# Reading a minibinder's interface with Rpo4

The surface this binder covers is a largely hydrophobic patch formed by neighbouring helices and loops near the N-terminus of Rpo4, a DNA-directed RNA polymerase subunit from Thermoprotei. All structures and binding effects here are computed, not measured, and may be mistaken.

Target sequence: MELLSYKHLTYSEVVEILKKFMESEEEFSHMVSRVYEYASKMVKCVSGGEVVKELVSKLGLKEVTAVMLVNNCPSSIDEVRALLNFESRTFETEELNEVLEILNSCCRH

Starting binder, 86 residues: QSIFQMIFKFLQELFEEIEGDEEAMMALENFLVHLLIVISNGYSKKDIKEAQKSFESLEKKLSSKISKKSQKEFKKIKKELKKLAN

The two are predicted to dock like this:
């Protein structure tokens, strides 16, 4: 496993990791299956980790904020603005539209 | 062993308590993944320390949102993880 430090994970990343453990007959597989089913229902962007990296690099967002954006896949500026509450600054409409444009490349509704 | 069984049982109960809270669920999922890495890589102290950090992050996200029973269990598990990391 390549997770060497604490990291925030999108639903799609959780699904991919847990799938490997669900195929084992380990005693913890019941809990893994429960979390896998939850995360699978919540996936709206299958390439969530890549979109998080783009949001962080282009807009300077905190990782947790970018993950919340990807996990929610907001479709309006008001929804994006609500999810940016973890940030310590305000965002211009152009920046909010850039967030939506990036999310639109992957998000499904 | 018995500590990991206790942790998995706790996570099952916690999962039901926090369902619908996306930030809390994200933190729980991250801890589960870190815990699985500990088991998969043979219980290295490096991996246990990372799982400990993830568990503390989960606790911070939940402290006012969960039952006092669960808060007590957090404290117990945190102590056990610290022992394993040393």
């Amino acid at each position: 496993m390549e997770l060497l430090s604490y990291k925030h994970l999108t639903y799609s990343e959780v699904v991919e990791i847990l799938k490997k453990f669900m195929e084992s007959e380990e005693e913890f597989s019941h809990m893994v299956s429960r979390v896998y089913e939850y995360a699978s229902k919540m996936v709206k962007c299958v390439s969530g980790g890549e979109v998080v990296k783009e949001l962080v690099s282009k807009l300077g967002l905190k990782e947790v904020t970018a993950v919340m954006l990807v996990n929610n896949c907001p479709s309006s500026i008001d929804e994006v603005r609500a999810l940016l509450n973890f940030e310590s600054r305000t965002f211009e409409t152009e920046e909010l539209n850039e967030v939506l444009e990036i999310l639109n490349s992957c998000c499904r509704h | 062993q018995s500590i990991f069984q206790m942790i998995f049982k706790f996570l099952q109960e916690l999962f039901e308590e926090i369902e619908g809270d996306e930030e809390a669920m994200m933190a729980l999922e991250n801890f589960l993944v870190h815990l699985l890495i500990v088991i998969s890589n043979g219980y290295s102290k490096k991996d246990i320390k990372e799982a400990q950090k993830s568990f503390e992050s989960l606790e911070k996200k939940l402290s006012s949102k969960i039952s006092k029973k669960s808060q007590k269990e957090f404290k117990k598990i945190k102590k056990e993880l610290k022992k394993l990391a040393n």

Each round makes mutations in the template, the best binder so far, and compares the variant with it.

## Round 1: Q12H, F15S, E22Y

Q: How does predicted affinity change with Q12H, F15S and E22Y?

A: It falls sharply, and the template stays. In the template's first helix, Q12 lies against target M31, and F15 against target M31, R34, V35 and Y38. Binder E22 only grazes the target. The variant has no reliable docked structure, but replacing a large ring with small, polar serine plausibly empties a hydrophobic site.

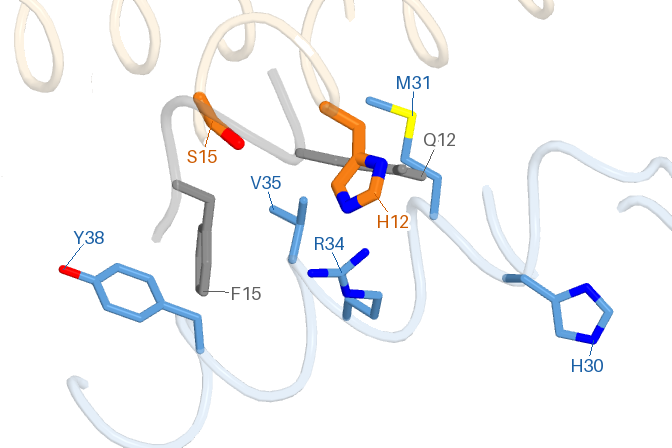
Q12H and F15S near target M31, R34, V35 and Y38, with old side chains gray, new ones orange and target residues blue. Dashes in these pictures mark polar contacts in a single prediction; the discussion ignores those that don't recur across predictions.

## Round 2: L11Q, I37V, K46L

Q: What is the net effect of L11Q, I37V and K46L on binding?

A: A large predicted loss, so all are discarded. Originally, binder L11 in helix 1 rests on target M31, binder I37 brushes target L3, and binder K46 makes no lasting contact. The variant cannot be placed with confidence. Polar glutamine may suit leucine's greasy surroundings poorly.

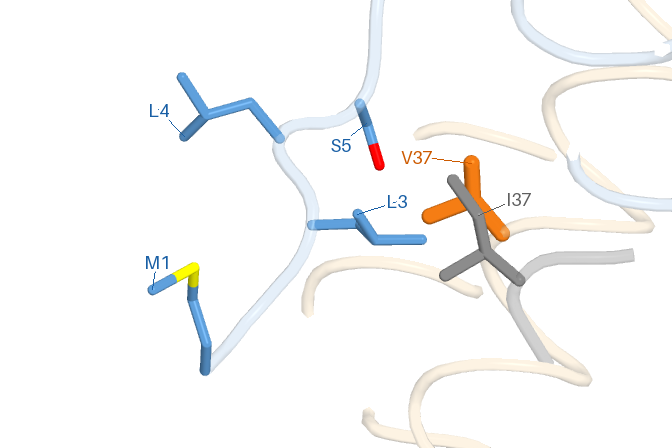
I37V beside target L3, L4 and S5.

## Round 3: N30Q, S54A

Q: Predict the outcome of N30Q and S54A on complex formation.

A: It is predicted to be strongly favoured, and this variant becomes the template. In helix 2, Q30 keeps asparagine's packing on target H8 and L9 and its hydrogen bond to the L9 backbone. In helix 3, A54 meets target Y6, which serine did not steadily touch. Binder H34 also gains a hydrogen bond to the target K7 backbone. A closer fit along this loop may explain the gain.

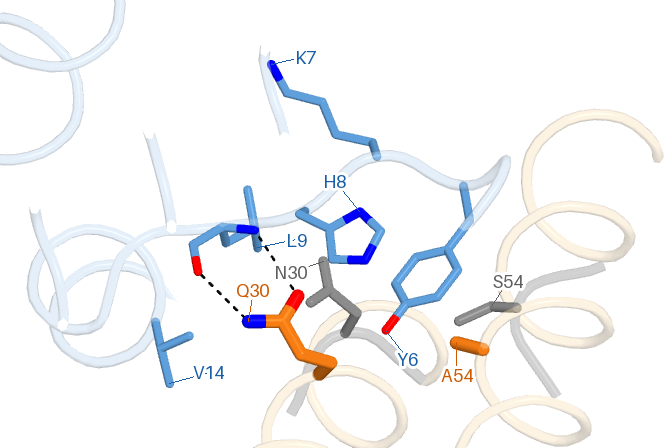
N30Q and S54A along target Y6, K7, H8 and L9.

## Round 4: E29A, H34Y, E50Q

Q: Would the E29A, H34Y, E50Q variant bind weaker than the template, or stronger?

A: Stronger, by prediction, and all three carry forward. Binder E29 sat against target V35 and A39; alanine barely reaches the target, but removes a charge from nonpolar surroundings. Binder Y34 keeps the bond to the target K7 backbone and packs on target Y6 and L9. Binder position 50 switches its backbone partner from target K7 to S5. The individual contributions cannot be separated.

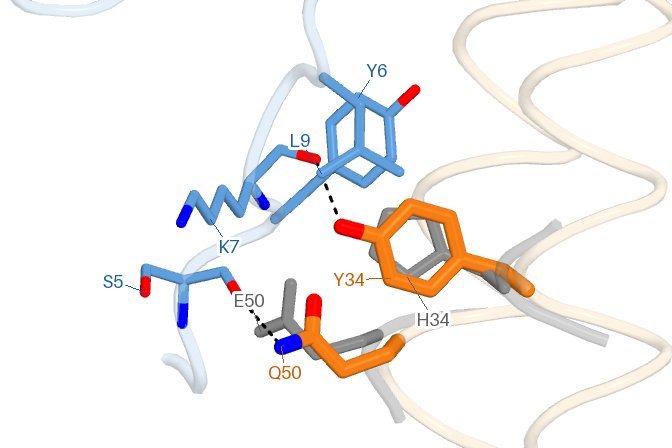
H34Y and E50Q beside target S5, Y6, K7 and L9.

## Round 5: E16S, L28V

Q: Are E16S and L28V harmful or helpful?

A: Harmful, the prediction suggests, so the template stands. Short, neutral serine gives up binder E16's salt bridge to target R34. Valine in helix 2 loses binder L28's light touch on target M31 and V35. Either loss could matter.

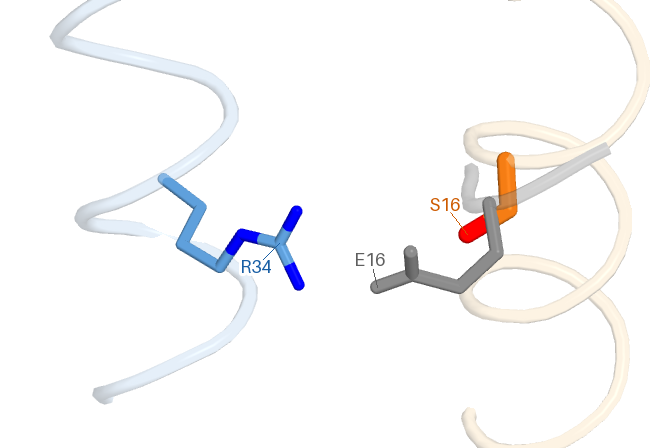
E16S facing target R34.

## Round 6: L11R, L32F, K46R

Q: My colleague thinks the L11R, L32F, K46R variant binds more poorly than the template. Is that true?

A: The prediction agrees, by a wide margin, and the variant is dropped. Binder L32 fits against target L18, V32 and V35, whereas phenylalanine meets M31 and V35, perhaps too bulky for the original site. Binder R11 puts a charge in a nonpolar position and loses a faint contact with target M31. Binder position 46 remains peripheral, and the salt bridge to target R34 disappears.

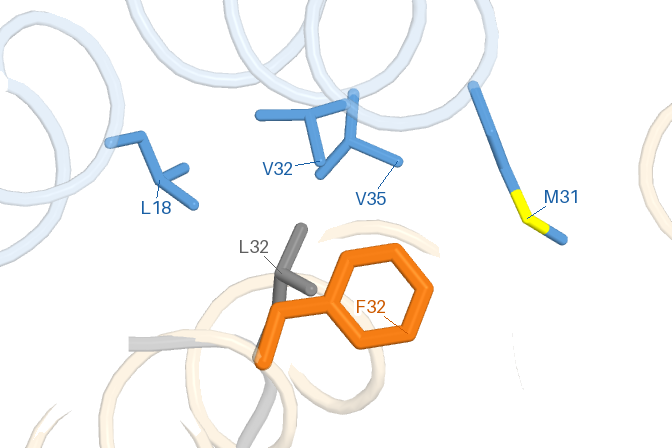
L32F among target L18, M31, V32 and V35.

## Round 7: E22W, M25W

Q: Describe the change in predicted affinity from E22W and M25W.

A: It holds about steady, and the template is kept. In helix 2, W22 adds target Y11 to its existing partner M42, and W25 adds target V35 to Y38. Binder E16's salt bridge is lost, possibly offsetting the extra packing.

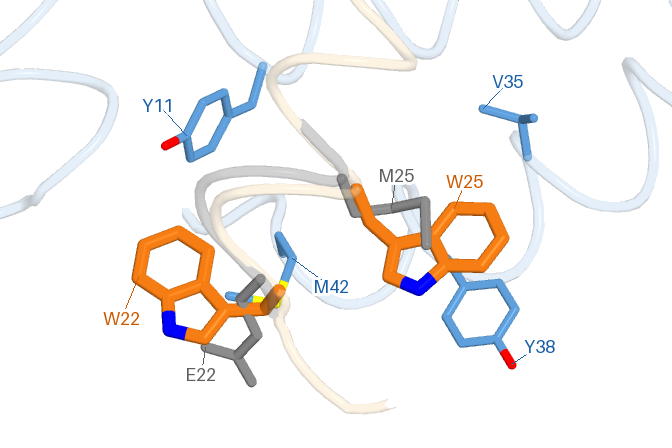
E22W and M25W against target Y11, V35, Y38 and M42.

## Round 8: Q30N, Q50E, S57E

Q: What is the net effect of Q30N, Q50E and S57E?

A: Essentially none is predicted, so none is adopted. The shorter N30 loses its bond to the target L9 backbone. In helix 3, E50 bonds to the backbone of target Y6 instead of S5, and E57 settles against Y6. These changes may balance.

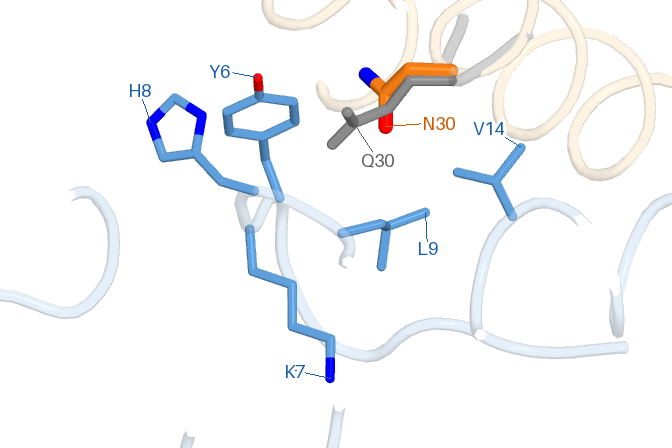
Q30N beside target Y6, H8, L9 and V14.

## Round 9: L11I, L28S, Q30M

Q: Predict how L11I, L28S and Q30M affect complex formation.

A: It is predicted to be disfavoured, and the template remains. The binder shifts, taking its F15 off target M31 and R34. Binder M30 trades the loop hydrogen bond for packing on target Y11 and V14. Binder I11 skims target V35 instead of M31, and binder S28 loses contact. Since both leucines barely reach the target, they may serve mainly to support the binder's own helices.

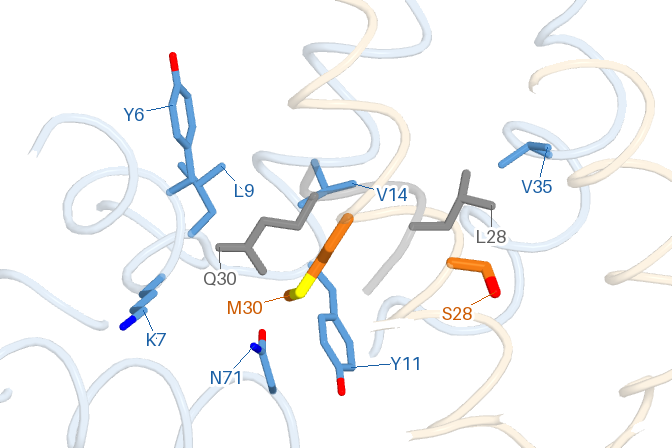
Q30M and L28S near target L9, Y11, V14 and V35.

## Round 10: Q12R, E22Q, Y34S

Q: Would the Q12R, E22Q, Y34S variant bind weaker or stronger?

A: Probably neither; predicted binding is roughly equal, and the template stays. Binder R12 and Q22 keep their respective contacts with target M31 and M42. Binder S34 still touches target Y6 but loses L9 and the K7 backbone bond. The binder shifts, and new packing, including its F8 on target M31, may compensate.

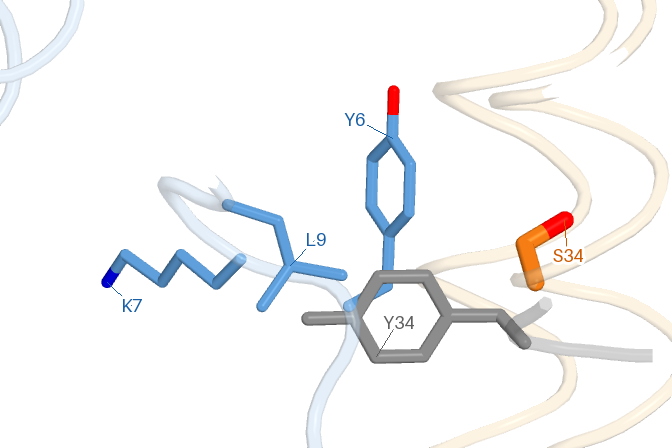
Y34S beside target Y6, K7 and L9.

## Round 11: Q30H, K49Q, K53L

Q: Are Q30H, K49Q and K53L harmful or helpful?

A: Neither, as modelled, so they are set aside. Histidine can donate a hydrogen bond as glutamine does, and keeps the link to the target L9 backbone. In helix 3, the lysines' respective contacts with target L4 and Y6 vanish at no evident cost.

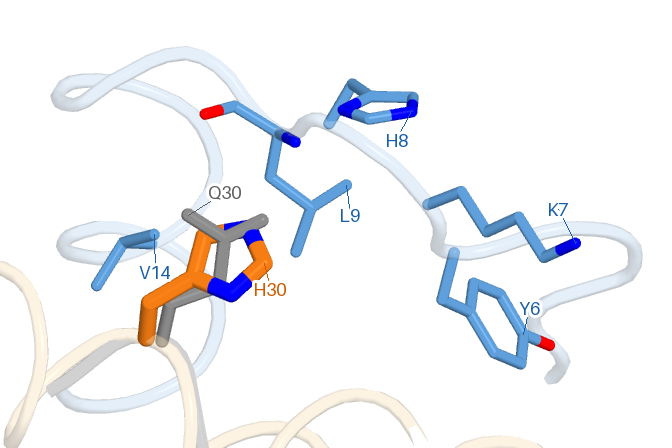
Q30H near target H8, L9 and V14.

## Round 12: L36I, A54W

Q: Is my colleague correct that the L36I, A54W variant binds more poorly?

A: Yes, according to the prediction, and the template is retained. Binder I36 keeps target F21 but loses V32. Binder W54 still meets target Y6, yet the binder moves and its Q30 loses the backbone bond. Isoleucine's branching or tryptophan's bulk could spoil the fit.

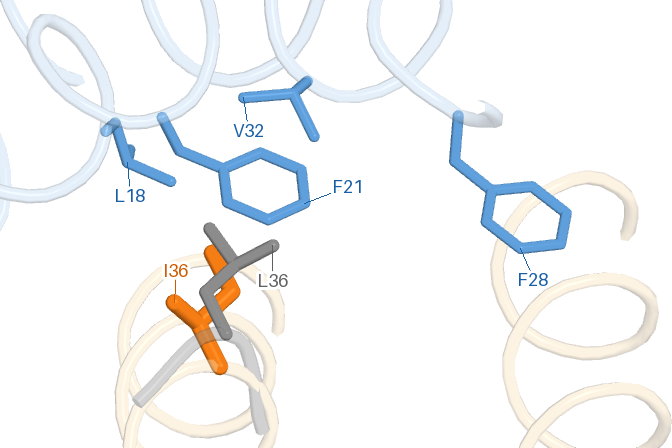
L36I among target L18, F21, F28 and V32.

## Round 13: M25L, Q30T, Y34E

Q: How does predicted affinity respond to M25L, Q30T and Y34E?

A: It barely moves, leaving the template in place. Binder L25 packs on target Y38 as methionine did. Binder T30 and E34 hardly touch the target, and both bonds to its loop backbone disappear. The contacts do not explain why this costs so little.

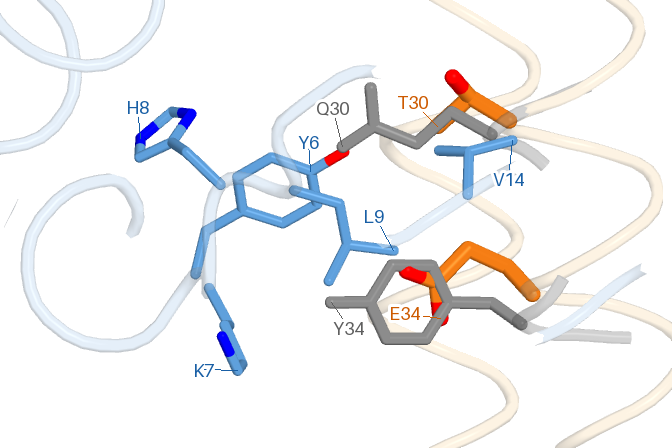
Q30T and Y34E along target Y6, K7, L9 and V14.

## Round 14: Q5F, D21G, I39M

Q: What net effect do Q5F, D21G and I39M have?

A: No appreciable effect is predicted, and none carries forward. Binder Q5 and loop residue D21 only brushed target E27 and Y38, respectively, so their replacements have little to lose. Binder M39, also hydrophobic, takes over isoleucine's contact with target F28.

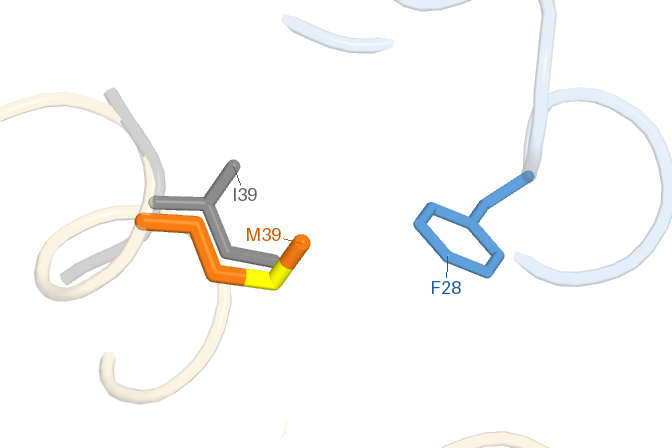
I39M against target F28.

## Round 15: F15M, Q30M, K46I

Q: Predict the outcome of F15M, Q30M and K46I on complex formation.

A: It is predicted to be largely unaffected, so the template stands. Binder M15 preserves packing on target M31, R34 and V35, suggesting that hydrophobic bulk suffices without a ring. Binder M30 lies against target L9 and V14 without the hydrogen bond, and binder I46 loses a marginal contact with target L4.

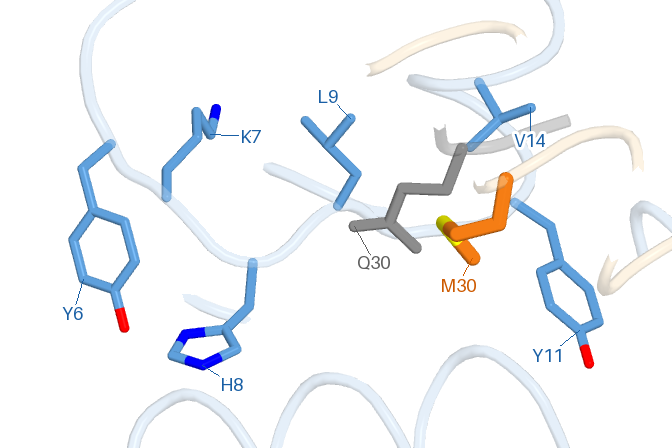
Q30M near target L9, Y11 and V14.

## Round 16: Q12E, L14V, K53A

Q: Would the Q12E, L14V, K53A variant bind weaker or stronger?

A: Stronger, the prediction indicates, and it becomes the template. Binder E12 stays on target M31, and binder position 14 remains outside the interface. Lysine at binder position 53 touched only target Y6, whereas alanine nestles against L4, S5 and Y6. A small side chain may let helix 3 approach more closely, though no variant isolates it. Binder E22 also gains a hydrogen bond to target Y11.

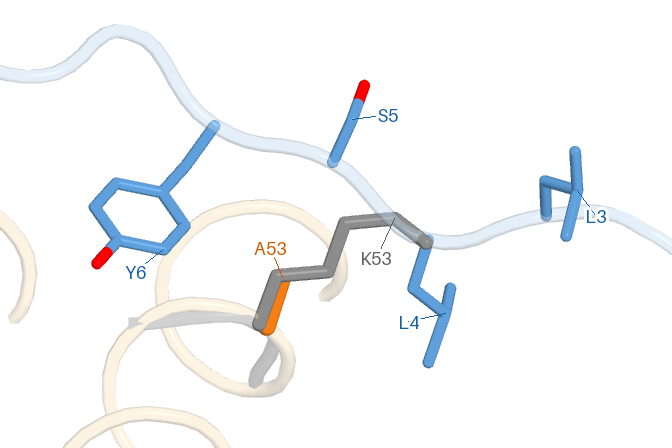
K53A beside target L4, S5 and Y6.

## Round 17: E12S, E16D, L32V

Q: Are E12S, E16D and L32V harmful or helpful?

A: Neither, by prediction, and the template is unchanged. Binder D16 preserves the salt bridge to target R34, while binder S12 exchanges packing on target M31 for hydrogen bonding to R34. The smaller binder V32 keeps target V35 but loses L18 and V32. The new polar bonds may offset the lost packing.

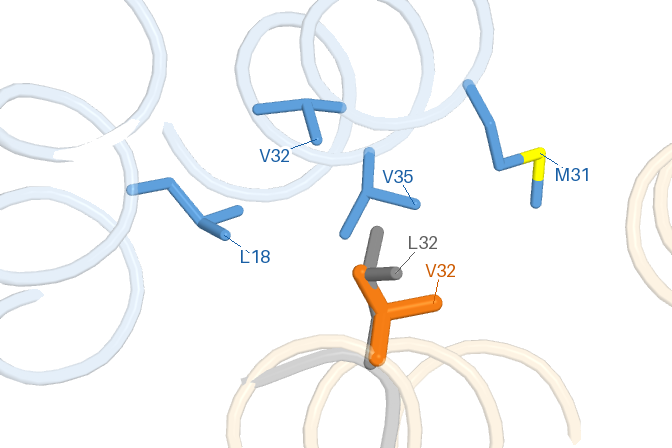
L32V among target L18, M31, V32 and V35.

## The resulting binder

The best design comes from round 16 and is predicted to bind far better than the start, with a confidently modelled interface. It carries Q12E, L14V, E29A, N30Q, H34Y, E50Q, K53A and S54A.

Final sequence: QSIFQMIFKFLEEVFEEIEGDEEAMMALAQFLVYLLIVISNGYSKKDIKQAQAAFESLEKKLSSKISKKSQKEFKKIKKELKKLAN

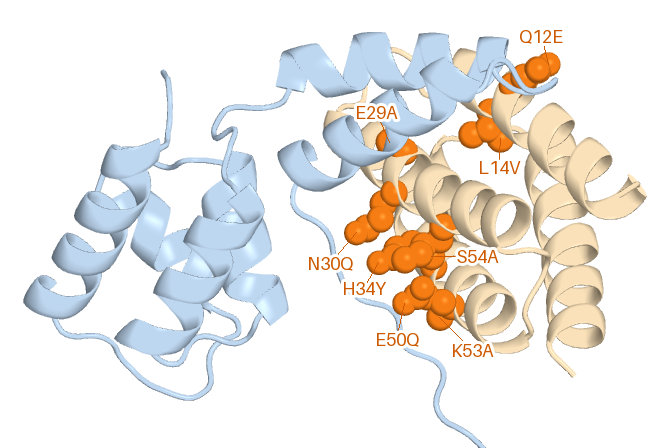
The whole final complex, with the target pale blue, the binder pale orange and side chains that differ from the start as orange spheres.

## What this target wants

Because mutations come in groups, these preferences are inferences.

On the target's helices, the predictions favour hydrophobic packing. Binder position 15 suits phenylalanine or methionine against target M31 and V35. Binder L32, V33 and L36 cover target V14, I17, L18, F21 and V32, while binder M25 and M26 meet target Y38. An acidic residue at binder position 16 complements target R34, although that bridge is not indispensable.

Along the target's N-terminal loop, the predictions favour alanines at binder positions 53 and 54, close to target Y6. Binder Q30 and Y34 hydrogen-bond to the loop's backbone, but both positions tolerate varied replacements.

The predictions favour keeping binder L11 and L28, since every variant replacing either fares worse. They also caution against serine at binder position 15, bulky rings at 32 or 54, and isoleucine at 36.